# A nanobody against a Dabb family protein from Pararobbsia silviterrae

Target sequence: MPIRHIVLCQFRPDVPVSAQQDLIDKIEALGKIDGIRFEHFSSGRNVSEEGRSNGFESGFSMDFADAGALTAYLVHPEHQKLGAALVALLESGIDSLCVFDMDIGVHG

Starting nanobody (both chains numbered sequentially): DVQLVESGGGLVQPGGSLRLSCAASESIIRFYIMAWYRQGPGEQRELVAVIAKDGMTNYADSVKGRFTISRDNAKNMVYLLMSNLRPEDTAVYYCNRGYYGPWGQGTQVTVSS

Modelled complex:
């Protein structure tokens, strides 16, 4: 079951865009570490005009081949370190983090 | 609201062993990644060990082969078995929900000859 791991963030207003991007770039680089494998990393800012984003203006996503690959990423010490660094930049800590793990398997 | 209470710390000689316990107030923790962190004097808090809901584990390089994280979901407990302890393992140890959840009070481990 392939999984799309989606993360949306509400960064504090005083965090420069460059600092936000630096952290997101470090997360992307985790895909090159032994024991972590994901594909299709994407990141960006909210461009929605519908007014339904609830303050989540930044996000990133990547695809894992299965639940085991996602779990290996989640328990990796480097991911844990960067996750803590991410939360430290958010407006309301973990309340400013939204994680959605989407099952993207072929429907049959 | 999940409360986490650490225990099992103490004074131990180098080479000794300790088992730390983390008691959770609610059984929902069995569905979460759980982790142990530690903070030495004047240092930043660092990850020690992590365990996923399916039992997969990972460890900081400094403790690999010496420390074992485990969980007992029936008792809402997470454990850290520390073996072959060294002076540099001296720290306050904290249990957490594997990310950024609330921190407990911690339990002091002191490794001293």
């Amino acid at each position: 079951m392939p999984i799309r791991h989606i993360v949306l963030c509400q960064f504090r207003p005083d965090v420069p865009v460059s600092a936000q991007q630096d952290l997101i770039d470090k997360i992307e680089a985790l895909g090159k570490i032994d024991g972590i494998r994901f594909e299709h990393f994407s990141s960006g800012r909210n461009v929605s005009e519908e007014g339904r984003s609830n303050g989540f203006e930044s996000g990133f996503s990547m695809d894992f081949a299965d639940a085991g690959a996602l779990t290996a990423y989640l328990v990796h010490p480097e991911h844990q370190k960067l996750g803590a660094a991410l939360v430290a930049l958010l407006e309301s800590g973990i309340d400013s983090l939204c994680v959605f793990d989407m099952d993207i398997g072929v429907h049959g | 609201d999940v409360q986490l209470v650490e225990s099992g710390g103490g004074l131990v000689q180098p080479g000794g062993s300790l088992r730390l316990s983390c008691a959770a107030s609610e059984s929902i923790i069995r569905f979460y990644i759980m982790a142990w962190y530690r903070q030495g004097p004047g240092e930043q808090r660092e990850l020690v060990a992590v365990i996923a809901k399916d039992g997969m584990t990972n460890y900081a390089d400094s403790v690999k082969g010496r420390f074992t994280i485990s969980r007992d979901n029936a008792k809402n407990m997470v454990y850290l078995l520390m073996s072959n302890l060294r002076p540099e393992d001296t720290a306050v140890y904290y249990c957490n929900r594997g990310y950024y959840g609330p921190w407990g009070q911690g339990t002091q481990v002191t490794v001293s000859s």

Every structure and every effect on binding described here was computed, not measured.

## CDR2 and the far end of CDR3

Trial 1 combined N58H, Y100I and G101Y, and scored below the starting design, which served as the reference. In CDR2, N58 had lain against target V75 and P77. In CDR3, Y100 had covered target V87, I94 and L97, while G101 grazed I94. The variant could not be placed reliably on the target, so its new contacts were unknown and no single mutation could be blamed.

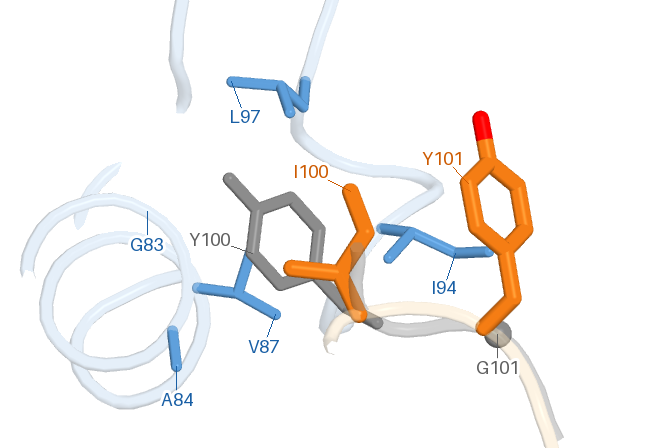
Y100I and G101Y near target V87, I94 and L97, with old side chains gray, new ones orange and target residues blue. Dashes in these pictures mark polar contacts in a single prediction; the discussion ignores those that don't recur across predictions.

In trial 2, Y100R alone decreased predicted affinity. It put a charged, flexible side chain where an aromatic ring had met the hydrophobic patch of target V87, I94 and L97. The binding mode became uncertain, but arginine was plausibly a poor partner for such a nonpolar surface.

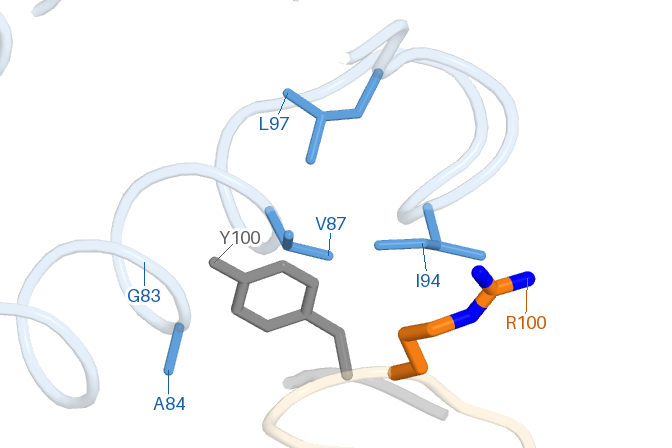
Y100R beside target V87, I94 and L97.

Y59K, in trial 3, scored about level with the reference and was not kept. This CDR2 tyrosine only brushed target P77, so there was probably little to lose, although the lysine variant's placement was too doubtful to interpret.

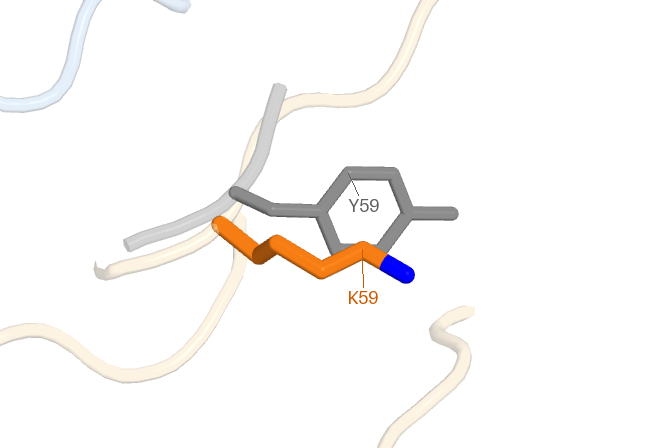
Y59K, with no target residue close enough to be drawn.

Trial 4 made M56I, which the calculation disfavored. The CDR2 methionine had stretched along target T71, A72 and V75, on the face of a helix. Isoleucine is also hydrophobic, but shorter and branched near the backbone, and may have been unable to follow that surface. No dependable model of the complex emerged to test the idea.

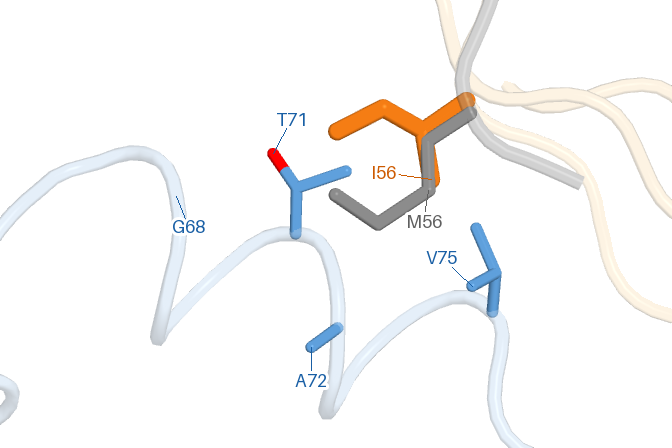
M56I against target G68, T71, A72 and V75.

The G101L mutation of trial 5 was expected to reduce affinity. Glycine had only just reached target I94, and a leucine might have extended that contact, yet the variant found no well-defined position on the target. The added bulk may have crowded CDR3 or restricted its backbone.

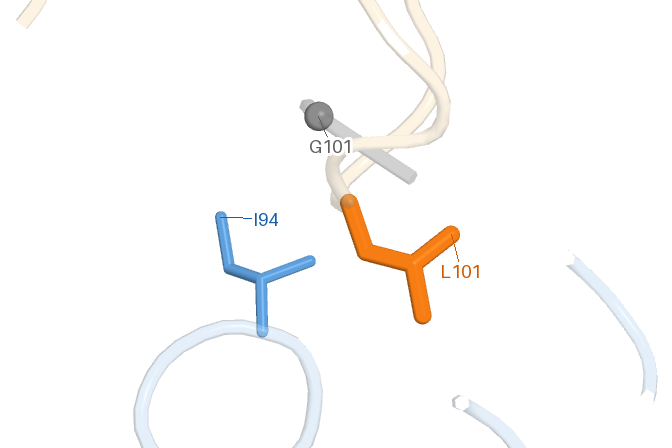
G101L near target I94, with the variant superimposed on the earlier design's pose.

## CDR3 along the helix carrying target H79

Trial 6 brought together I33P, Y99T and G101L, and predicted affinity fell. I33 in CDR1 had rested on target L74, and Y99 in CDR3 on target H79; neither replacement could be located with confidence. Proline constrains the backbone and threonine has far less reach than tyrosine, but G101L had already been disfavored alone, so their shares remained unclear.

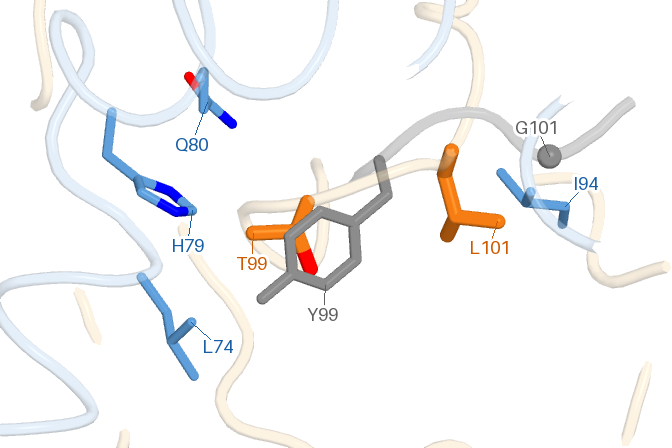
Y99T and G101L among target L74, H79, Q80 and I94.

With Y99K alone, trial 7 scored below the reference. The ring that had leaned on target H79 gave way to a slender, charged chain, and the complex was poorly defined. This suggested that the site needed a broad, uncharged surface.

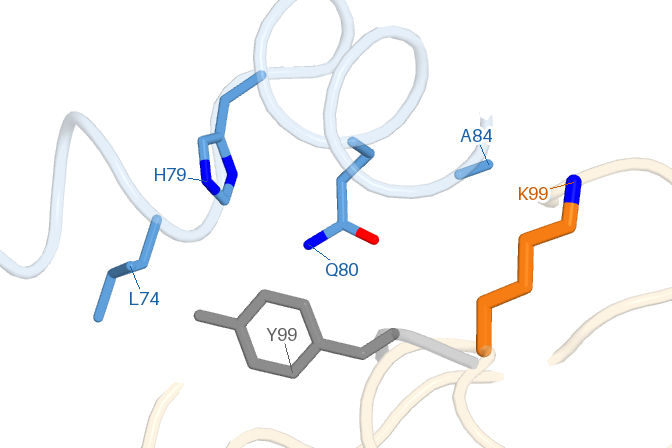
Y99K near target L74, H79, Q80 and A84.

Trial 8 tried Y99F, and predicted affinity increased. Where tyrosine had contacted only target H79, phenylalanine also lay against Q80, G83, A84 and V87. A glycine and an alanine side by side leave a shallow, nonpolar hollow on a helix, well suited to a ring. Removing the hydroxyl, which is costly to bury without a partner, probably let the ring settle there. This variant became the reference.

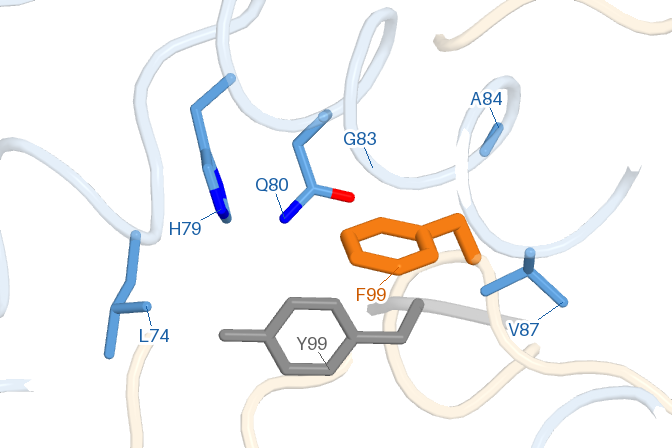
Y99F with target H79, Q80, G83, A84 and V87.

Trial 9 paired I33L and G98W with the reversion F99Y, and scored far below the new reference. I33 had by then been touching target L74 and V75, and G98 in CDR3 had skimmed target Q80. The reversion undid the previous gain, and tryptophan may have been too large for a glycine's place, but the variant's uncertain placement left these effects entangled.

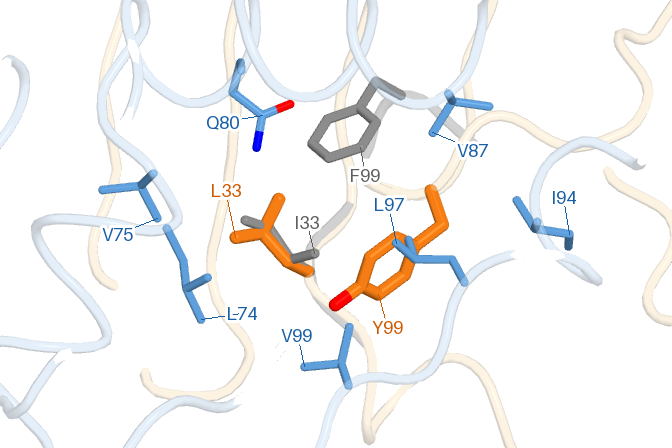
F99Y and I33L near target L74, V75, Q80 and V87, with the variant overlaid on the earlier design's pose.

Y59L, F99H and Y100M, tested together in trial 10, were strongly disfavored by the calculation. Y59 had been peripheral, whereas F99 had spanned the target helix from H79 to V87 and Y100 had covered the adjoining hydrophobic patch. No trustworthy arrangement was found for the variant. A smaller, more polar ring at 99 was a plausible liability, though it was never tested alone.

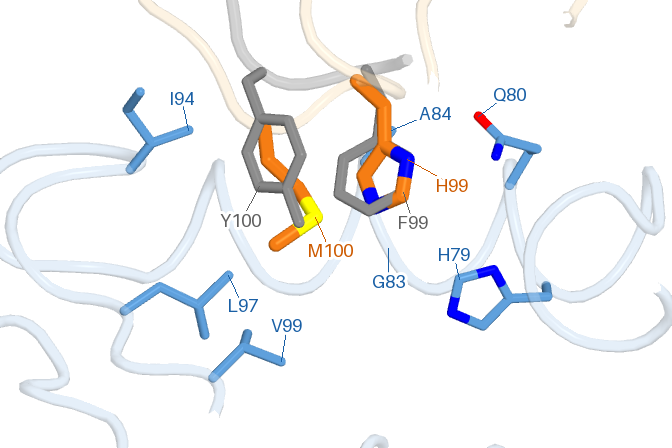
F99H and Y100M near target H79, Q80, G83, A84, I94 and L97.

## The surface facing target L74 and V75

In trial 11, V50I was expected to reduce affinity. The CDR2 valine had sat against target V75, and isoleucine added just one methylene group. The variant's orientation was unresolved, but a loss from so small a change suggested a snug fit with little spare room.

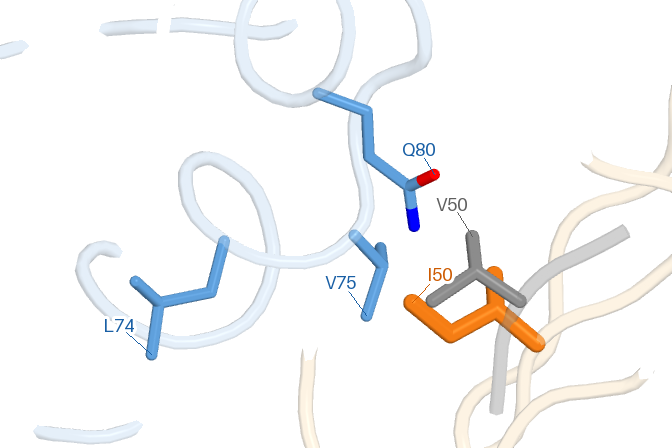
V50I beside target L74, V75 and Q80.

Trial 12 introduced I33V and left predicted affinity essentially unchanged. The shorter side chain kept target L74 and gave up V75, implying that the latter contact contributed little. The reference retained its isoleucine.

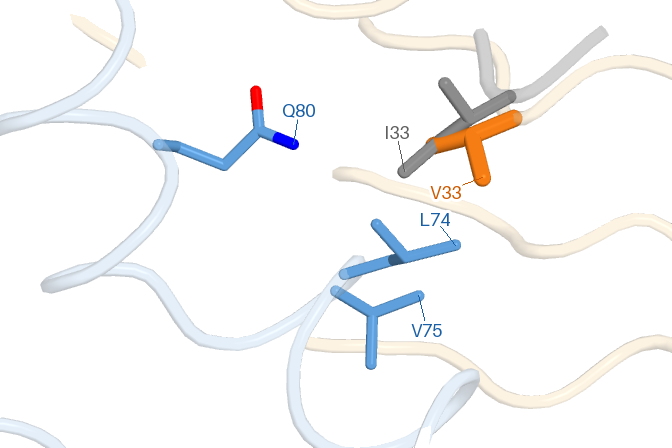
I33V facing target L74, V75 and Q80.

Trial 13 combined Y32F, I33V and G98S, and scored above the reference. Neither tyrosine nor phenylalanine at CDR1 position 32 made a persistent contact, and V33 again touched only target L74. S98, however, formed a hydrogen bond to target Q80, whose amide is a natural partner for a hydroxyl and which glycine had merely grazed. Since I33V alone had been neutral, that bond was an attractive explanation, but G98S was not separated from Y32F. All three mutations were carried forward.

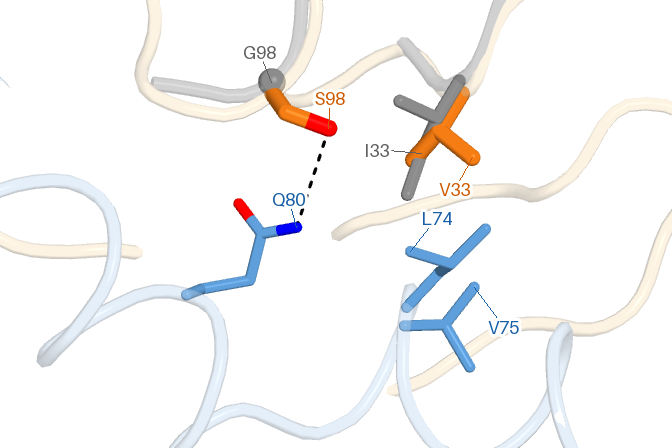
I33V and G98S with target L74, V75 and Q80.

## The flanks of CDR3 and neighboring CDR1

R97G, in trial 14, increased predicted affinity by a large margin. The arginine at the base of CDR3 had made only glancing contact with target I94, and glycine made none that lasted, so the gain appeared indirect. Binder F32 now lay against target T71 and L74. Meanwhile framework Y37 lost its hydrogen bond to target Q80, and binder Y100 let go of target I94 and L97.

Removing a bulky, charged side chain and freeing the backbone may have allowed the nanobody to reseat itself, although the contacts alone did not explain the size of the gain. The variant became the reference.

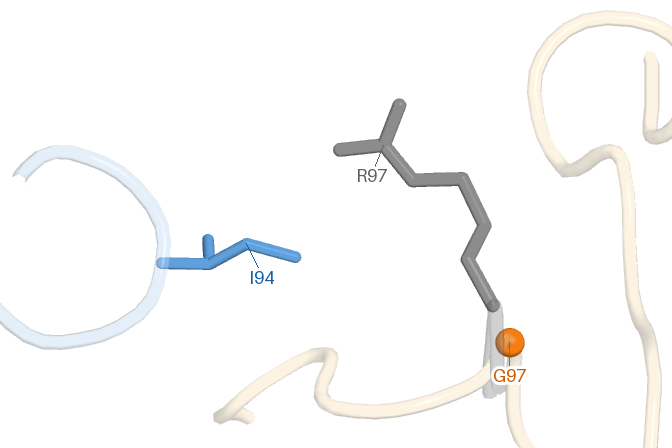
R97G near target I94.

Trial 15 made G101S, which the calculation neither favored nor disfavored, and it was not adopted. Neither glycine nor serine engaged the target consistently. A small side chain was thus tolerated here, whereas leucine had been disfavored in the starting design.

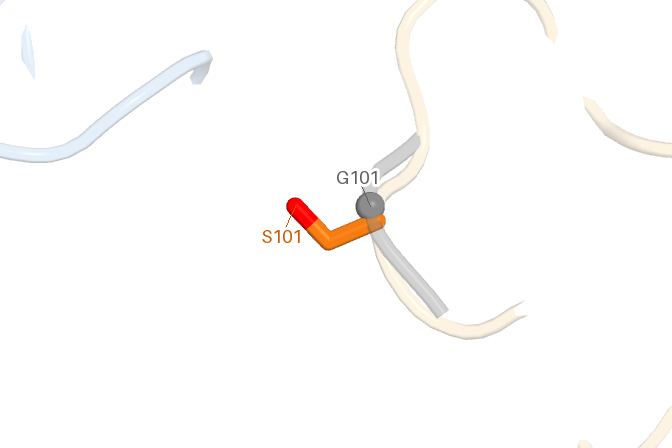
G101S, with no target residue within drawing range.

In trial 16, V33L caused a steep decrease in predicted affinity. Valine had rested on target L74, and with leucine the complex could no longer be modelled convincingly. Valine and isoleucine had been interchangeable earlier, and both branch at the beta carbon, while leucine branches farther out. Shape therefore seemed to matter more than hydrophobicity alone, and leucine may also have contributed to the loss in trial 9.

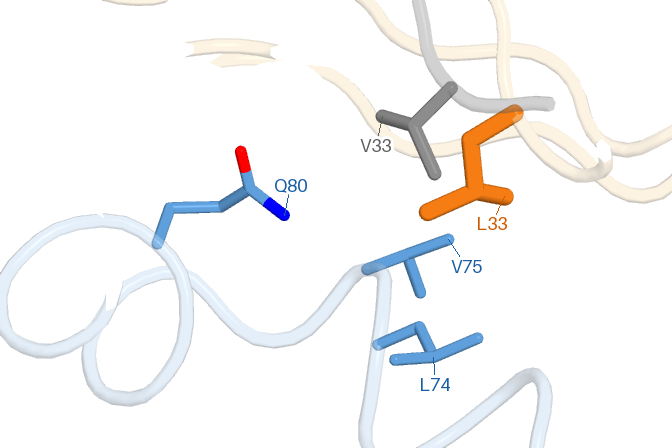
V33L next to target L74, V75 and Q80.

Trial 17 combined D54H, S98N and F99T, and scored far below the reference. In CDR2, histidine lost the aspartate's faint contact with target T71. N98 touched target I94 but lacked serine's hydrogen bond to Q80. T99 reached only target A84, where phenylalanine had covered H79, Q80, G83, A84, V87 and I94. Binder Y100 picked up target V87, evidently without compensating. The changes at 98 and 99 were the likeliest causes, though neither was isolated.

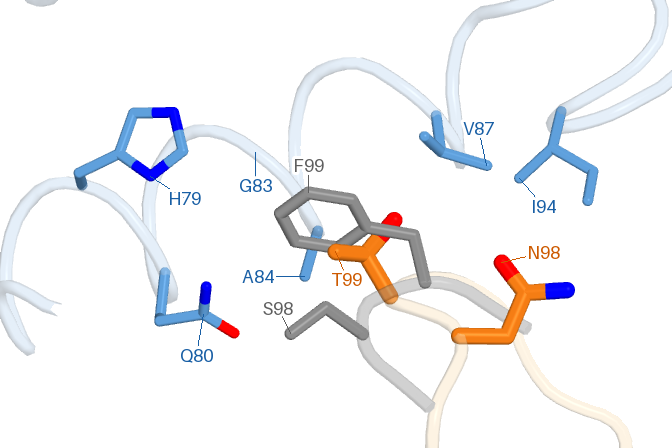
F99T and S98N with target H79, Q80, G83, A84, V87 and I94.

## What the target wants from a binder

The best design overall came from trial 14 and carried Y32F, I33V, R97G, G98S and Y99F. It scored far above the start, with a confidently predicted interface.

Final sequence: DVQLVESGGGLVQPGGSLRLSCAASESIIRFFVMAWYRQGPGEQRELVAVIAKDGMTNYADSVKGRFTISRDNAKNMVYLLMSNLRPEDTAVYYCNGSFYGPWGQGTQVTVSS

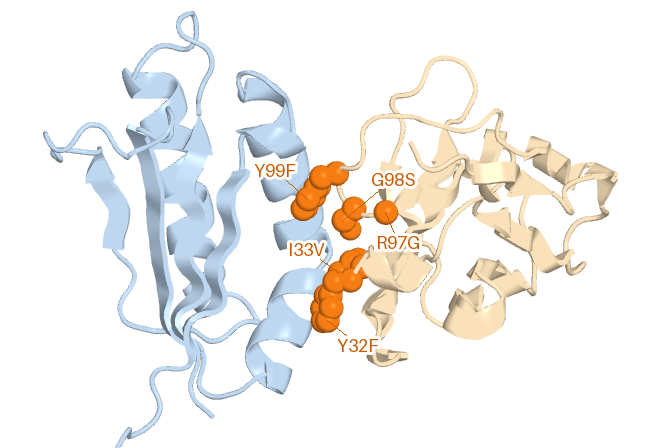
The whole final complex, with the target pale blue, the binder pale orange and side chains that differ from the start as orange spheres.

The predictions favored mostly nonpolar coverage of the target's helical surface from T71 to V87. Binder position 99 did best as phenylalanine, lying across target G83 and A84 and reaching H79, Q80, V87 and I94. Beside it, a small serine at 98 supplied a hydrogen bond to target Q80, and glycine at 97 was much preferred to arginine.

Around target T71 to P77, the favored design used an aromatic F32, a beta-branched residue at 33, a compact valine at 50 and a flexible methionine at 56. N58 against target V75 and P77, and framework L47 against P77 and Q80, completed the interface, though neither was tested alone.

The calculations argued against tyrosine or lysine at binder position 99, leucine at 33, isoleucine at 50 or 56 and, in the starting design, arginine at 100 or leucine at 101. Several of these swapped one hydrophobic side chain for another, so the predictions favored a close match in size and branching as well as nonpolar character.